The binder covers a largely nonpolar stretch of β-strands and adjoining loops on a phosphatidylglycerol/phosphatidylinositol transfer protein from Calocera.

Target sequence: MKTCFISLLTALALSLSATAQSIQFLQPADGVTLTPGQNFSIQIGQPMELSGFANAAVTFGYLACQTGSDVASQCPNVAAVPDQGVGEVLETFVFQPQLSQIPWIPPNQNFTIEFPSYATGKGVLSATLFYFGSAGLAPMFTVANITVNAA

Starting binder, a helical minibinder of 70 residues: SEEEFFVRILRKLLEDGLFDEIVERLASSPEAQREFLRHLARYLEDIVSRSSSPAVREVYEEFLRFARRR

Folding the sequences together gives this model.
């Protein structure tokens, strides 16, 4: 009985940690084809803004994957802030998402960046939210990514 | 590492002149802004104390120049 209760509390604590700030690509869609060297639009949504946390910036990164391999198996994991995960930092913007007029669309912000002129084949486009906890005490990060194709 | 990524992002924000806007948005008064900057300075000092990277120290020194102007 106690062991099961402790396991439930541990699982609950892990679930609470998983509810930290998050962002997602609303556009483009995962697997989009982009033209190297051309500007394209990105829409980043923030579905849940936790009280007491403050957004600072979003940074976009690009990593080309090796050819002839599944993206998941050949692209570094960019889900966190790992040394190998973000590839080249493209641009950083102040992140101030605005409420949507459409109720099921989360608060969001649009950006325009240039798809790298050197891009080829499959790659990963990442967005990293930089934010601060309550009272701005410590920087925190969360990452979203999509697969992109250069054509 | 997460700390090296933070340092790279901070460098970019300082170089692009974006960090002023971030500070003003995060804290509404000059005193609160200075308190935020003091906390961030302590965070960076800890990173510098554990890093042999000249780049990390350069970012820290650029941050201090930014903070002194406020």
């Amino acid at each position: 009985m106690k062991t099961c209760f402790i396991s439930l509390l541990t699982a609950l604590a892990l679930s609470l940690s998983a509810t930290a700030q998050s962002i997602q690509f609303l556009q483009p869609a995962d697997g989009v084809t982009l033209t190297p060297g051309q500007n394209f639009s990105i829409q980043i949504g923030q579905p849940m803004e936790l009280s007491g946390f403050a957004n600072a910036a979003v940074t976009f990164g690009y990593l080309a994957c090796q050819t002839g391999s599944d993206v998941a198996s050949q692209c570094p994991n960019v889900a966190a802030v790992p040394d190998q995960g973000v590839g080249e930092v493209l641009e950083t913007f102040v992140f101030q998402p605005q409420l949507s007029q459409i109720p099921w669309i989360p608060p969001n912000q649009n950006f325009t960046i240039e798809f790298p002129s050197y891009a080829t084949g499959k790659g990963v486009l990442s967005a990293t939210l930089f934010y601060f906890g309550s009272a701005g005490l410590a920087p925190m990060f969360t990452v979203a990514n999509i697969t992109v194709n250069a054509a | 590492s997460e700390e090296e990524f933070f340092v790279r992002i901070l460098r970019k924000l300082l170089e692009d002149g974006l960090f002023d806007e971030i500070v003003e948005r995060l804290a509404s008064s000059p005193e609160a802004q200075r308190e935020f900057l003091r906390h961030l300075a302590r965070y960076l000092e800890d990173i510098v104390s554990r890093s042999s990277s000249p780049a990390v120290r350069e970012v820290y020194e650029e941050f201090l120049r930014f903070a002194r102007r406020r």

Every structure and outcome here comes from computer prediction rather than measurement. Each candidate is compared with the template, the best design so far. Substitutions are always in the binder, and the partners they touch belong to the target.

## Candidate 1

Problem: Arg8, in helix 1, only grazes the target's Val86, Gly87 and Val89. What does R8K do?

Solution: Predicted affinity holds steady, and the template stays. Lysine keeps the charge but finds no lasting partner, suggesting that arginine's light contact contributes little.

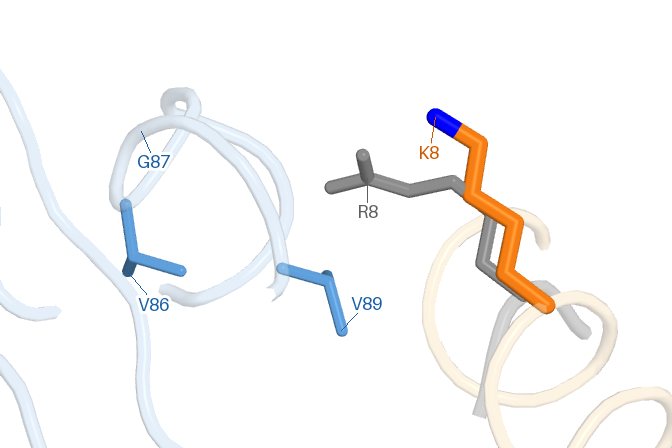
R8K near the target's Val86, Gly87 and Val89, with the old side chain gray, the new one orange and target residues blue. In every panel, a dashed line is a polar contact in that particular model; only those that persist from model to model count as bonds in the text.

## Candidate 2

Problem: Arg25, in helix 2, hydrogen-bonds to the target's Asn55 backbone and rests against Gln96. How does R25Q fare?

Solution: The calculation rates it about equal, so Arg25 stays. Glutamine preserves both contacts and adds hydrogen bonds to Gln96 and the Phe95 backbone. A neutral polar group apparently serves as well as a charged one.

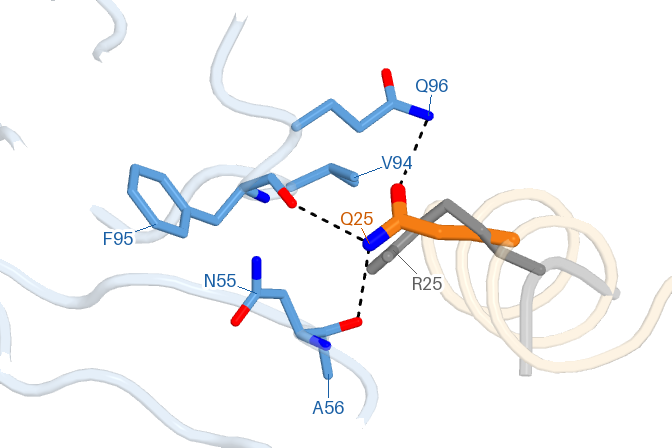
R25Q with the target's Asn55, Phe95 and Gln96.

## Candidate 3

Problem: Leu18 in helix 2 touches the target's Val94, and Tyr43 in helix 3 lies against Pro139. What follows from L18Y with Y43R?

Solution: This is a poorer predicted binder and is dropped. No reliable placement emerges, so contacts cannot show whether added bulk or the lost ring matters more.

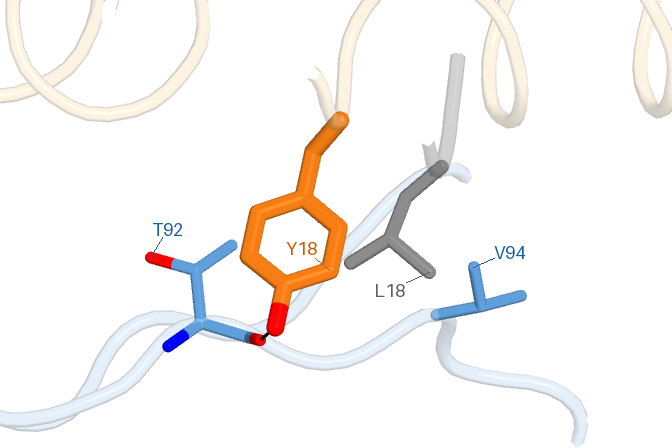
L18Y beside the target's Thr92 and Val94.

## Candidate 4

Problem: Phe6 in helix 1 meets the target's Phe130 and Pro139, while His39 in helix 3 touches Leu137. What happens with F6R and H39N?

Solution: The modelled interface improves greatly, making this the template. Arg6 lies against the target's Phe141, and Asn39 hydrogen-bonds to the Gly136 backbone. The binder's Phe5 gains Gly85 and Val89 as partners, and its Ile9 gains Thr128. Its Ser1 and Glu2 lose contacts, and its Glu4 no longer sits near the like-charged target Asp83. Helix 1 may be better seated while the amide secures a loop, but neither substitution can be credited alone.

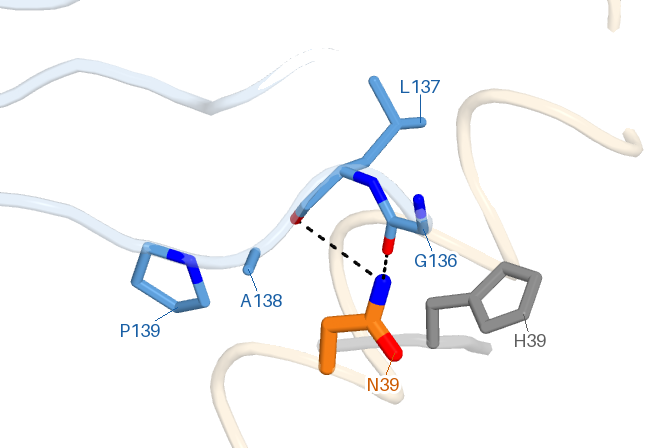
H39N beside the target's Gly136, Leu137 and Pro139.

## Candidate 5

Problem: Arg6 contacts the target's Phe141, and Leu18 now sits against Thr92 and Phe93. How do R6W and L18M compare?

Solution: Predicted affinity falls sharply, and both are discarded. The binder's position becomes uncertain. Tryptophan may crowd the site, or flexible methionine may fit less snugly than leucine.

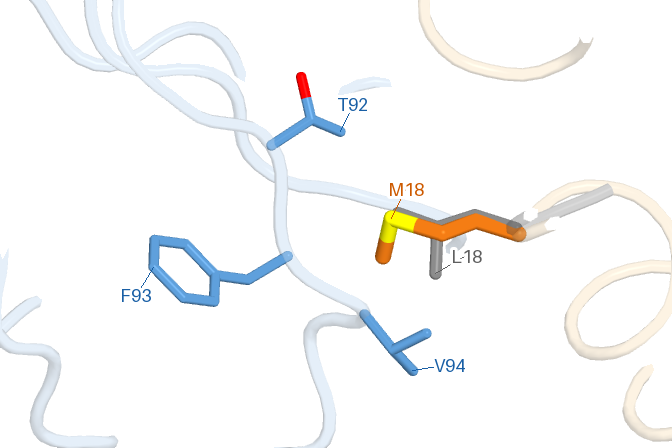
L18M near the target's Thr92, Phe93 and Val94.

## Candidate 6

Problem: Leu13 in helix 1 nestles among the target's Ala57, Thr92 and Phe130. Arg25 bonds to the Asn55 and Ala56 backbone and touches Gln96. What do L13Q and R25W bring?

Solution: The pair is strongly disfavored by the calculation and is dropped, with no dependable arrangement to inspect. An amide plausibly suits Leu13's greasy site poorly, and tryptophan offers fewer hydrogen-bond donors than arginine.

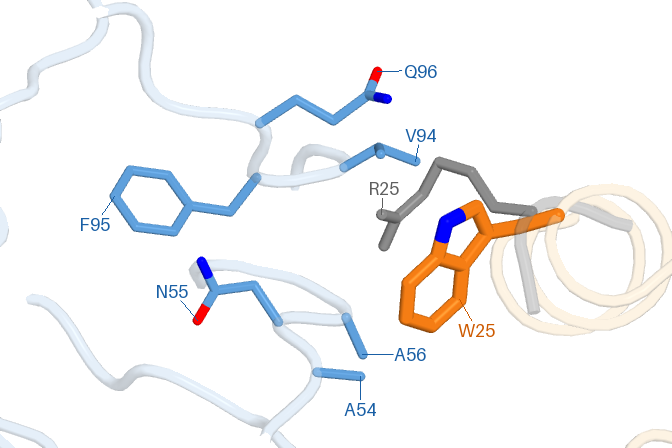
R25W, laid onto the earlier design's pose, near the target's Asn55, Ala56 and Gln96.

## Candidate 7

Problem: Leu10 in helix 1 touches the target's Phe130 and Phe141, and Leu18 touches Thr92 and Phe93. What about L10M with L18Y?

Solution: The result is a far poorer predicted binder without a settled position, so the template stands. Every candidate replacing Leu18 has lost ground, hinting that its shape matters, though each carries a second substitution.

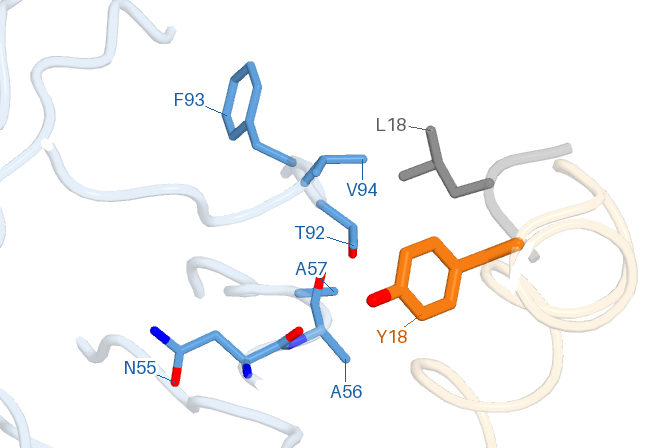
L18Y near the target's Thr92, Phe93 and Val94.

## Candidate 8

Problem: Glu2, early in helix 1, brushes the target's Asp83 and Gly85. What is the effect of E2I?

Solution: Predicted binding is essentially unchanged, and Glu2 stays. Isoleucine reaches the target's Pro82, and the binder's Asn39 picks up Leu137, but these additions seem to count for little.

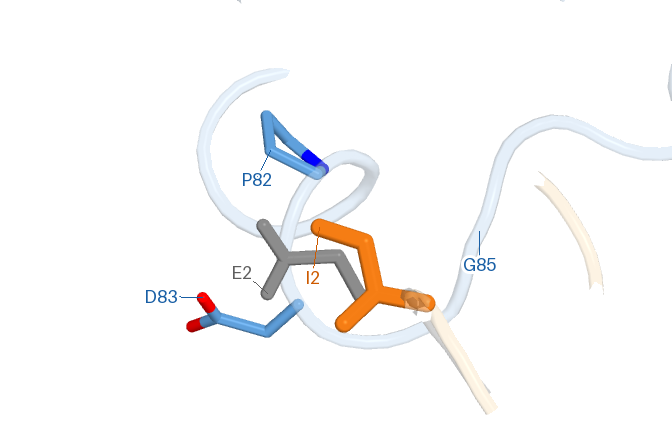
E2I with the target's Pro82, Asp83 and Gly85.

## Candidate 9

Problem: Glu2 skims the target's Asp83 and Gly85, while Phe19 in helix 2 meets Phe130. How do E2R and F19K fare?

Solution: They are predicted to weaken binding greatly and are not kept. The model cannot place the binder reliably. Since position 2 tolerates isoleucine, suspicion falls on trading Phe19's ring for a charge beside an aromatic partner.

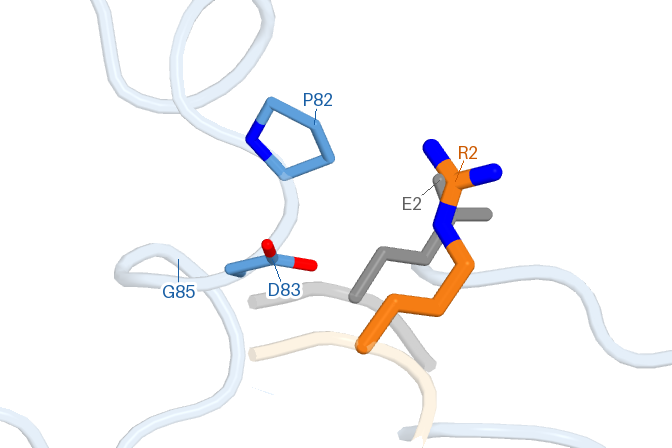
E2R near the target's Pro82, Asp83 and Gly85.

## Candidate 10

Problem: In helix 1, Phe5 covers the target's Gly85, Val86 and Val89, and Lys12 lies along Val89 and Thr92. What comes of F5Y with K12P?

Solution: The modelled interface deteriorates badly, so the template stays. Tyr5 touches the target's Val86 and hydrogen-bonds to Thr128, while Pro12 hardly reaches Thr92. The binder's Leu18 loses Phe93, and its Leu40 loses Phe130. Proline lacks the backbone NH a helix needs and may distort this one.

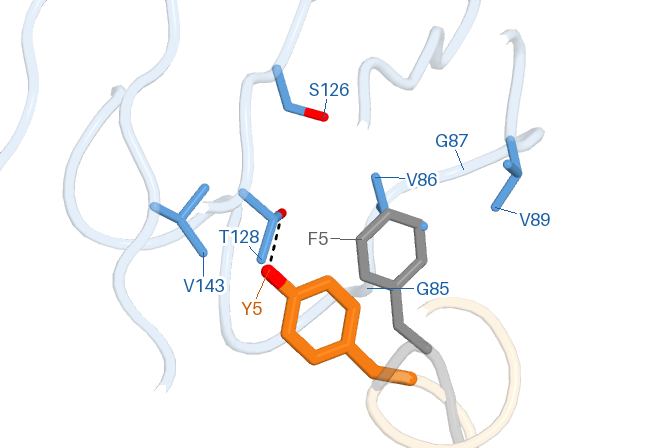
F5Y among the target's Val86, Val89 and Thr128.

## Candidate 11

Problem: In helix 2, Ile22 touches the target's Ala56, and Arg25 bonds to the Asn55 and Ala56 backbone. What do I22F and R25M do?

Solution: Predicted affinity drops steeply, and neither is retained. No trustworthy complex results. Methionine cannot donate the hydrogen bonds that arginine and glutamine make, and phenylalanine may be too large.

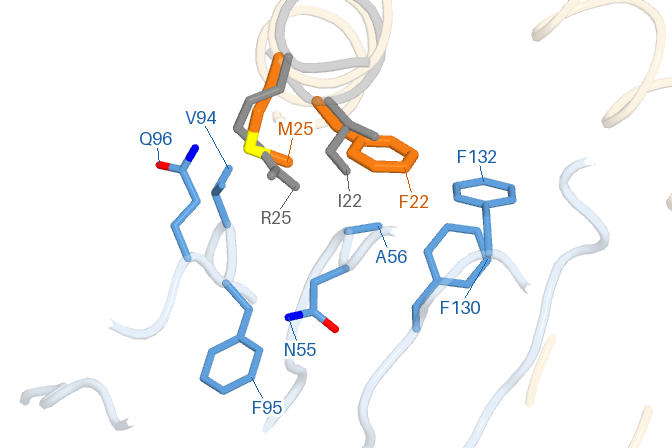
I22F and R25M near the target's Asn55, Ala56 and Gln96.

## Candidate 12

Problem: Ile9 in helix 1 contacts the target's Thr59, Thr128 and Phe141, and Phe36 in helix 3 contacts Phe132. How does I9Y with F36V turn out?

Solution: The calculation heavily disfavors it, leaving the template in place. Yet Tyr9 extends to the target's Ala57 and Phe130 and hydrogen-bonds to Thr59 and nearby backbone, while Val36 still touches Phe132. The binder's Lys12 loses Thr92. These contacts do not explain so large a decline, though tyrosine could be crowded or valine too small.

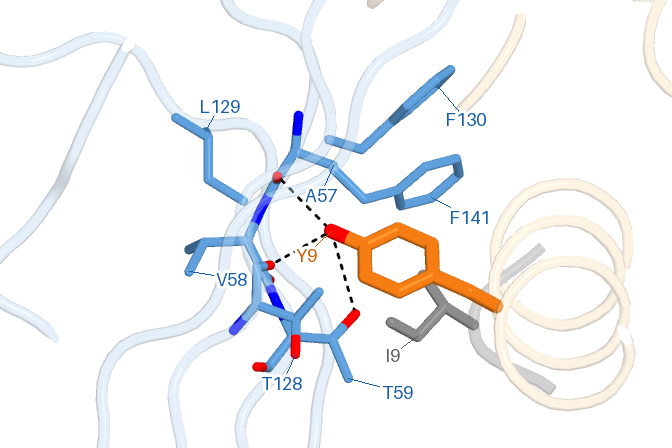
I9Y among the target's Ala57, Thr59, Thr128, Phe130 and Phe141.

## Candidate 13

Problem: Phe5 lies over the target's Gly85, Val86 and Val89. What does F5Y do alone?

Solution: It gives a better predicted binder and becomes the template. Tyrosine keeps the same partners, so contacts leave the gain unexplained, although a hydroxyl may suit this loop edge. The comparison points to K12P as the liability in candidate 10.

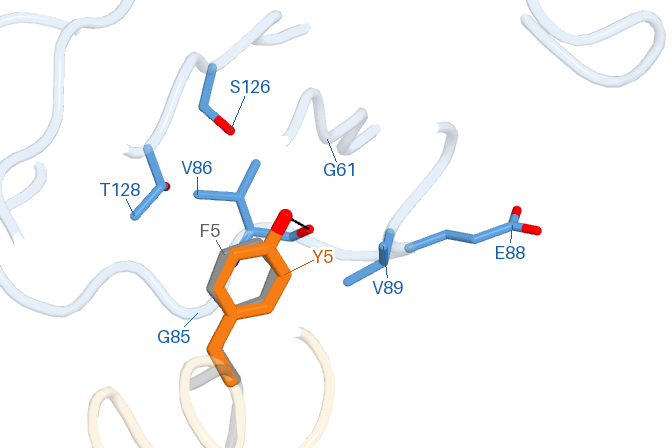
F5Y with the target's Gly85, Val86 and Val89.

## Candidate 14

Problem: Tyr5 covers the target's Gly85, Val86 and Val89, and Asn39 bonds to the Gly136 backbone. What follows from Y5I and N39F?

Solution: The pair is predicted to weaken binding severely and is set aside. The binder has no clear placement. Losing a broad ring, a hydrogen-bonding amide or both could be responsible.

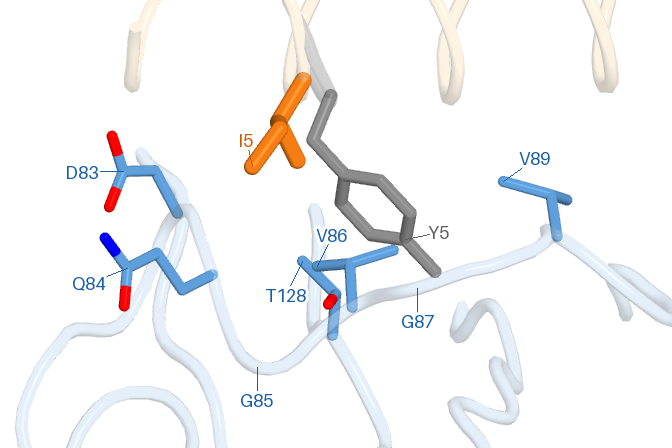
Y5I near the target's Gly85, Val86 and Val89.

## Candidate 15

Problem: Leu10 touches the target's Phe130 and Phe141, and Tyr43 touches Pro139 and Phe141. How do L10R and Y43K compare?

Solution: This much poorer predicted binder is dropped. Its orientation is unresolved, but two new charges probably sit badly on a nonpolar patch.

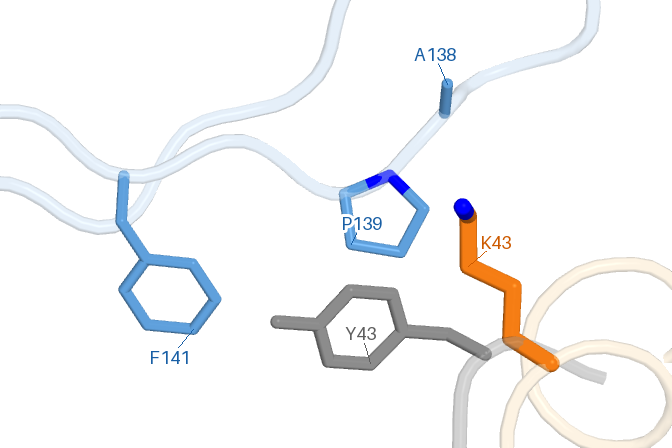
Y43K, laid onto the earlier design's pose, near the target's Pro139 and Phe141.

## Candidate 16

Problem: Ile22 rests on the target's Ala56, and Tyr43 on Pro139 and Phe141. What happens with I22M and Y43W?

Solution: The modelled interface deteriorates markedly, and the template is retained. Both keep their partners, and Met22 also reaches the target's Phe130. However, the binder's Phe19 loses Phe130, and its Arg25 trades backbone bonds to Asn55 and Ala56 for one to Gln96. The longer or larger side chains may be displacing their neighbors.

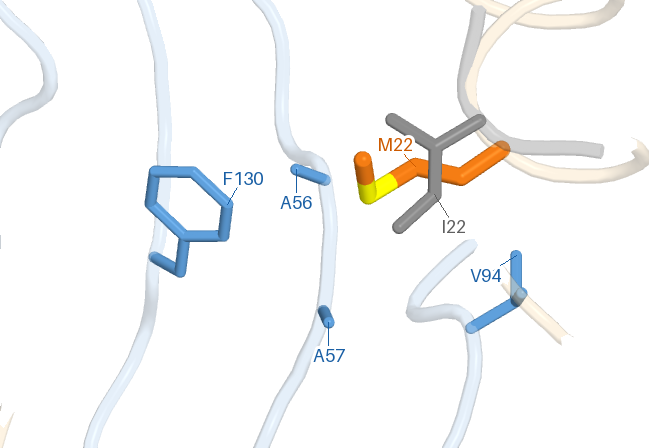
I22M near the target's Ala56 and Phe130.

## Candidate 17

Problem: Glu2 lightly touches the target's Asp83 and Gln84, and Phe36 meets Phe132. What do E2R and F36L bring?

Solution: Predicted affinity rises, and both are kept. Arg2 still only brushes the loop, while Leu36 touches the target's Phe132 and Leu137. The binder's Asn39 adds a hydrogen bond to the Leu137 backbone, and its Leu40 gains Phe132. Leucine may let helix 3 settle closer, and arginine may complement the target's Asp83, but their contributions cannot be separated.

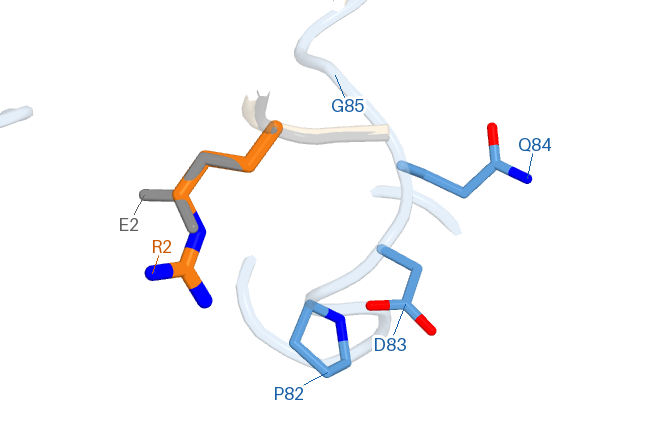
E2R beside the target's Asp83, Gln84 and Gly85.

## What the predictions favor

The best design, candidate 17, carries E2R, F5Y, F6R, F36L and H39N. It is a far better predicted binder than the start, with a confidently modelled interface.

Final sequence: SREEYRVRILRKLLEDGLFDEIVERLASSPEAQRELLRNLARYLEDIVSRSSSPAVREVYEEFLRFARRR

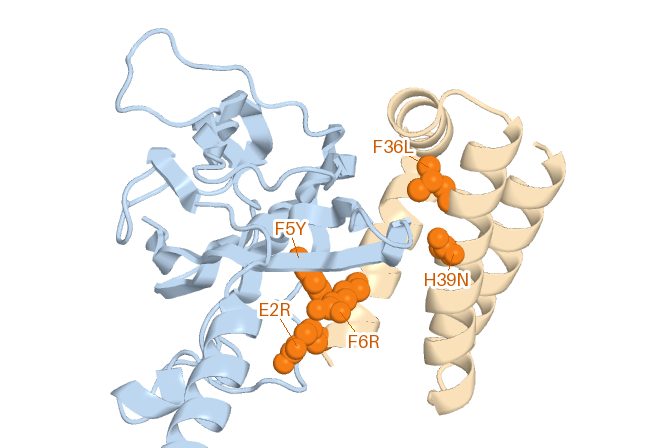
The final complex, with the target pale blue, the binder pale orange and side chains that differ from the start as orange spheres.

The predictions favor a nonpolar center of closely fitting side chains. The binder's Ile9, Leu10, Leu13, Phe19, Leu40 and Tyr43 cover the patch around the target's Thr128, Phe130, Pro139 and Phe141. Binder Leu18 meets Thr92 and Phe93, Ile22 meets Ala56, and Leu26 and Leu36 meet Phe132.

Around this center, they favor tyrosine at binder position 5 against the target's Gly85, Val86 and Val89, and arginine at 6 beside Phe141. They also favor hydrogen-bond donors facing the target's backbone: arginine or glutamine at 25 for Asn55, and asparagine at 39 for Gly136 and Leu137. Binder positions 2 and 8 appear more forgiving.

The calculations argue against proline within helix 1, charged or polar groups in the nonpolar center, and added bulk at positions 9, 18, 22 and 43, though these warnings rest on paired substitutions. Extra contacts alone do not ensure a better predicted binder.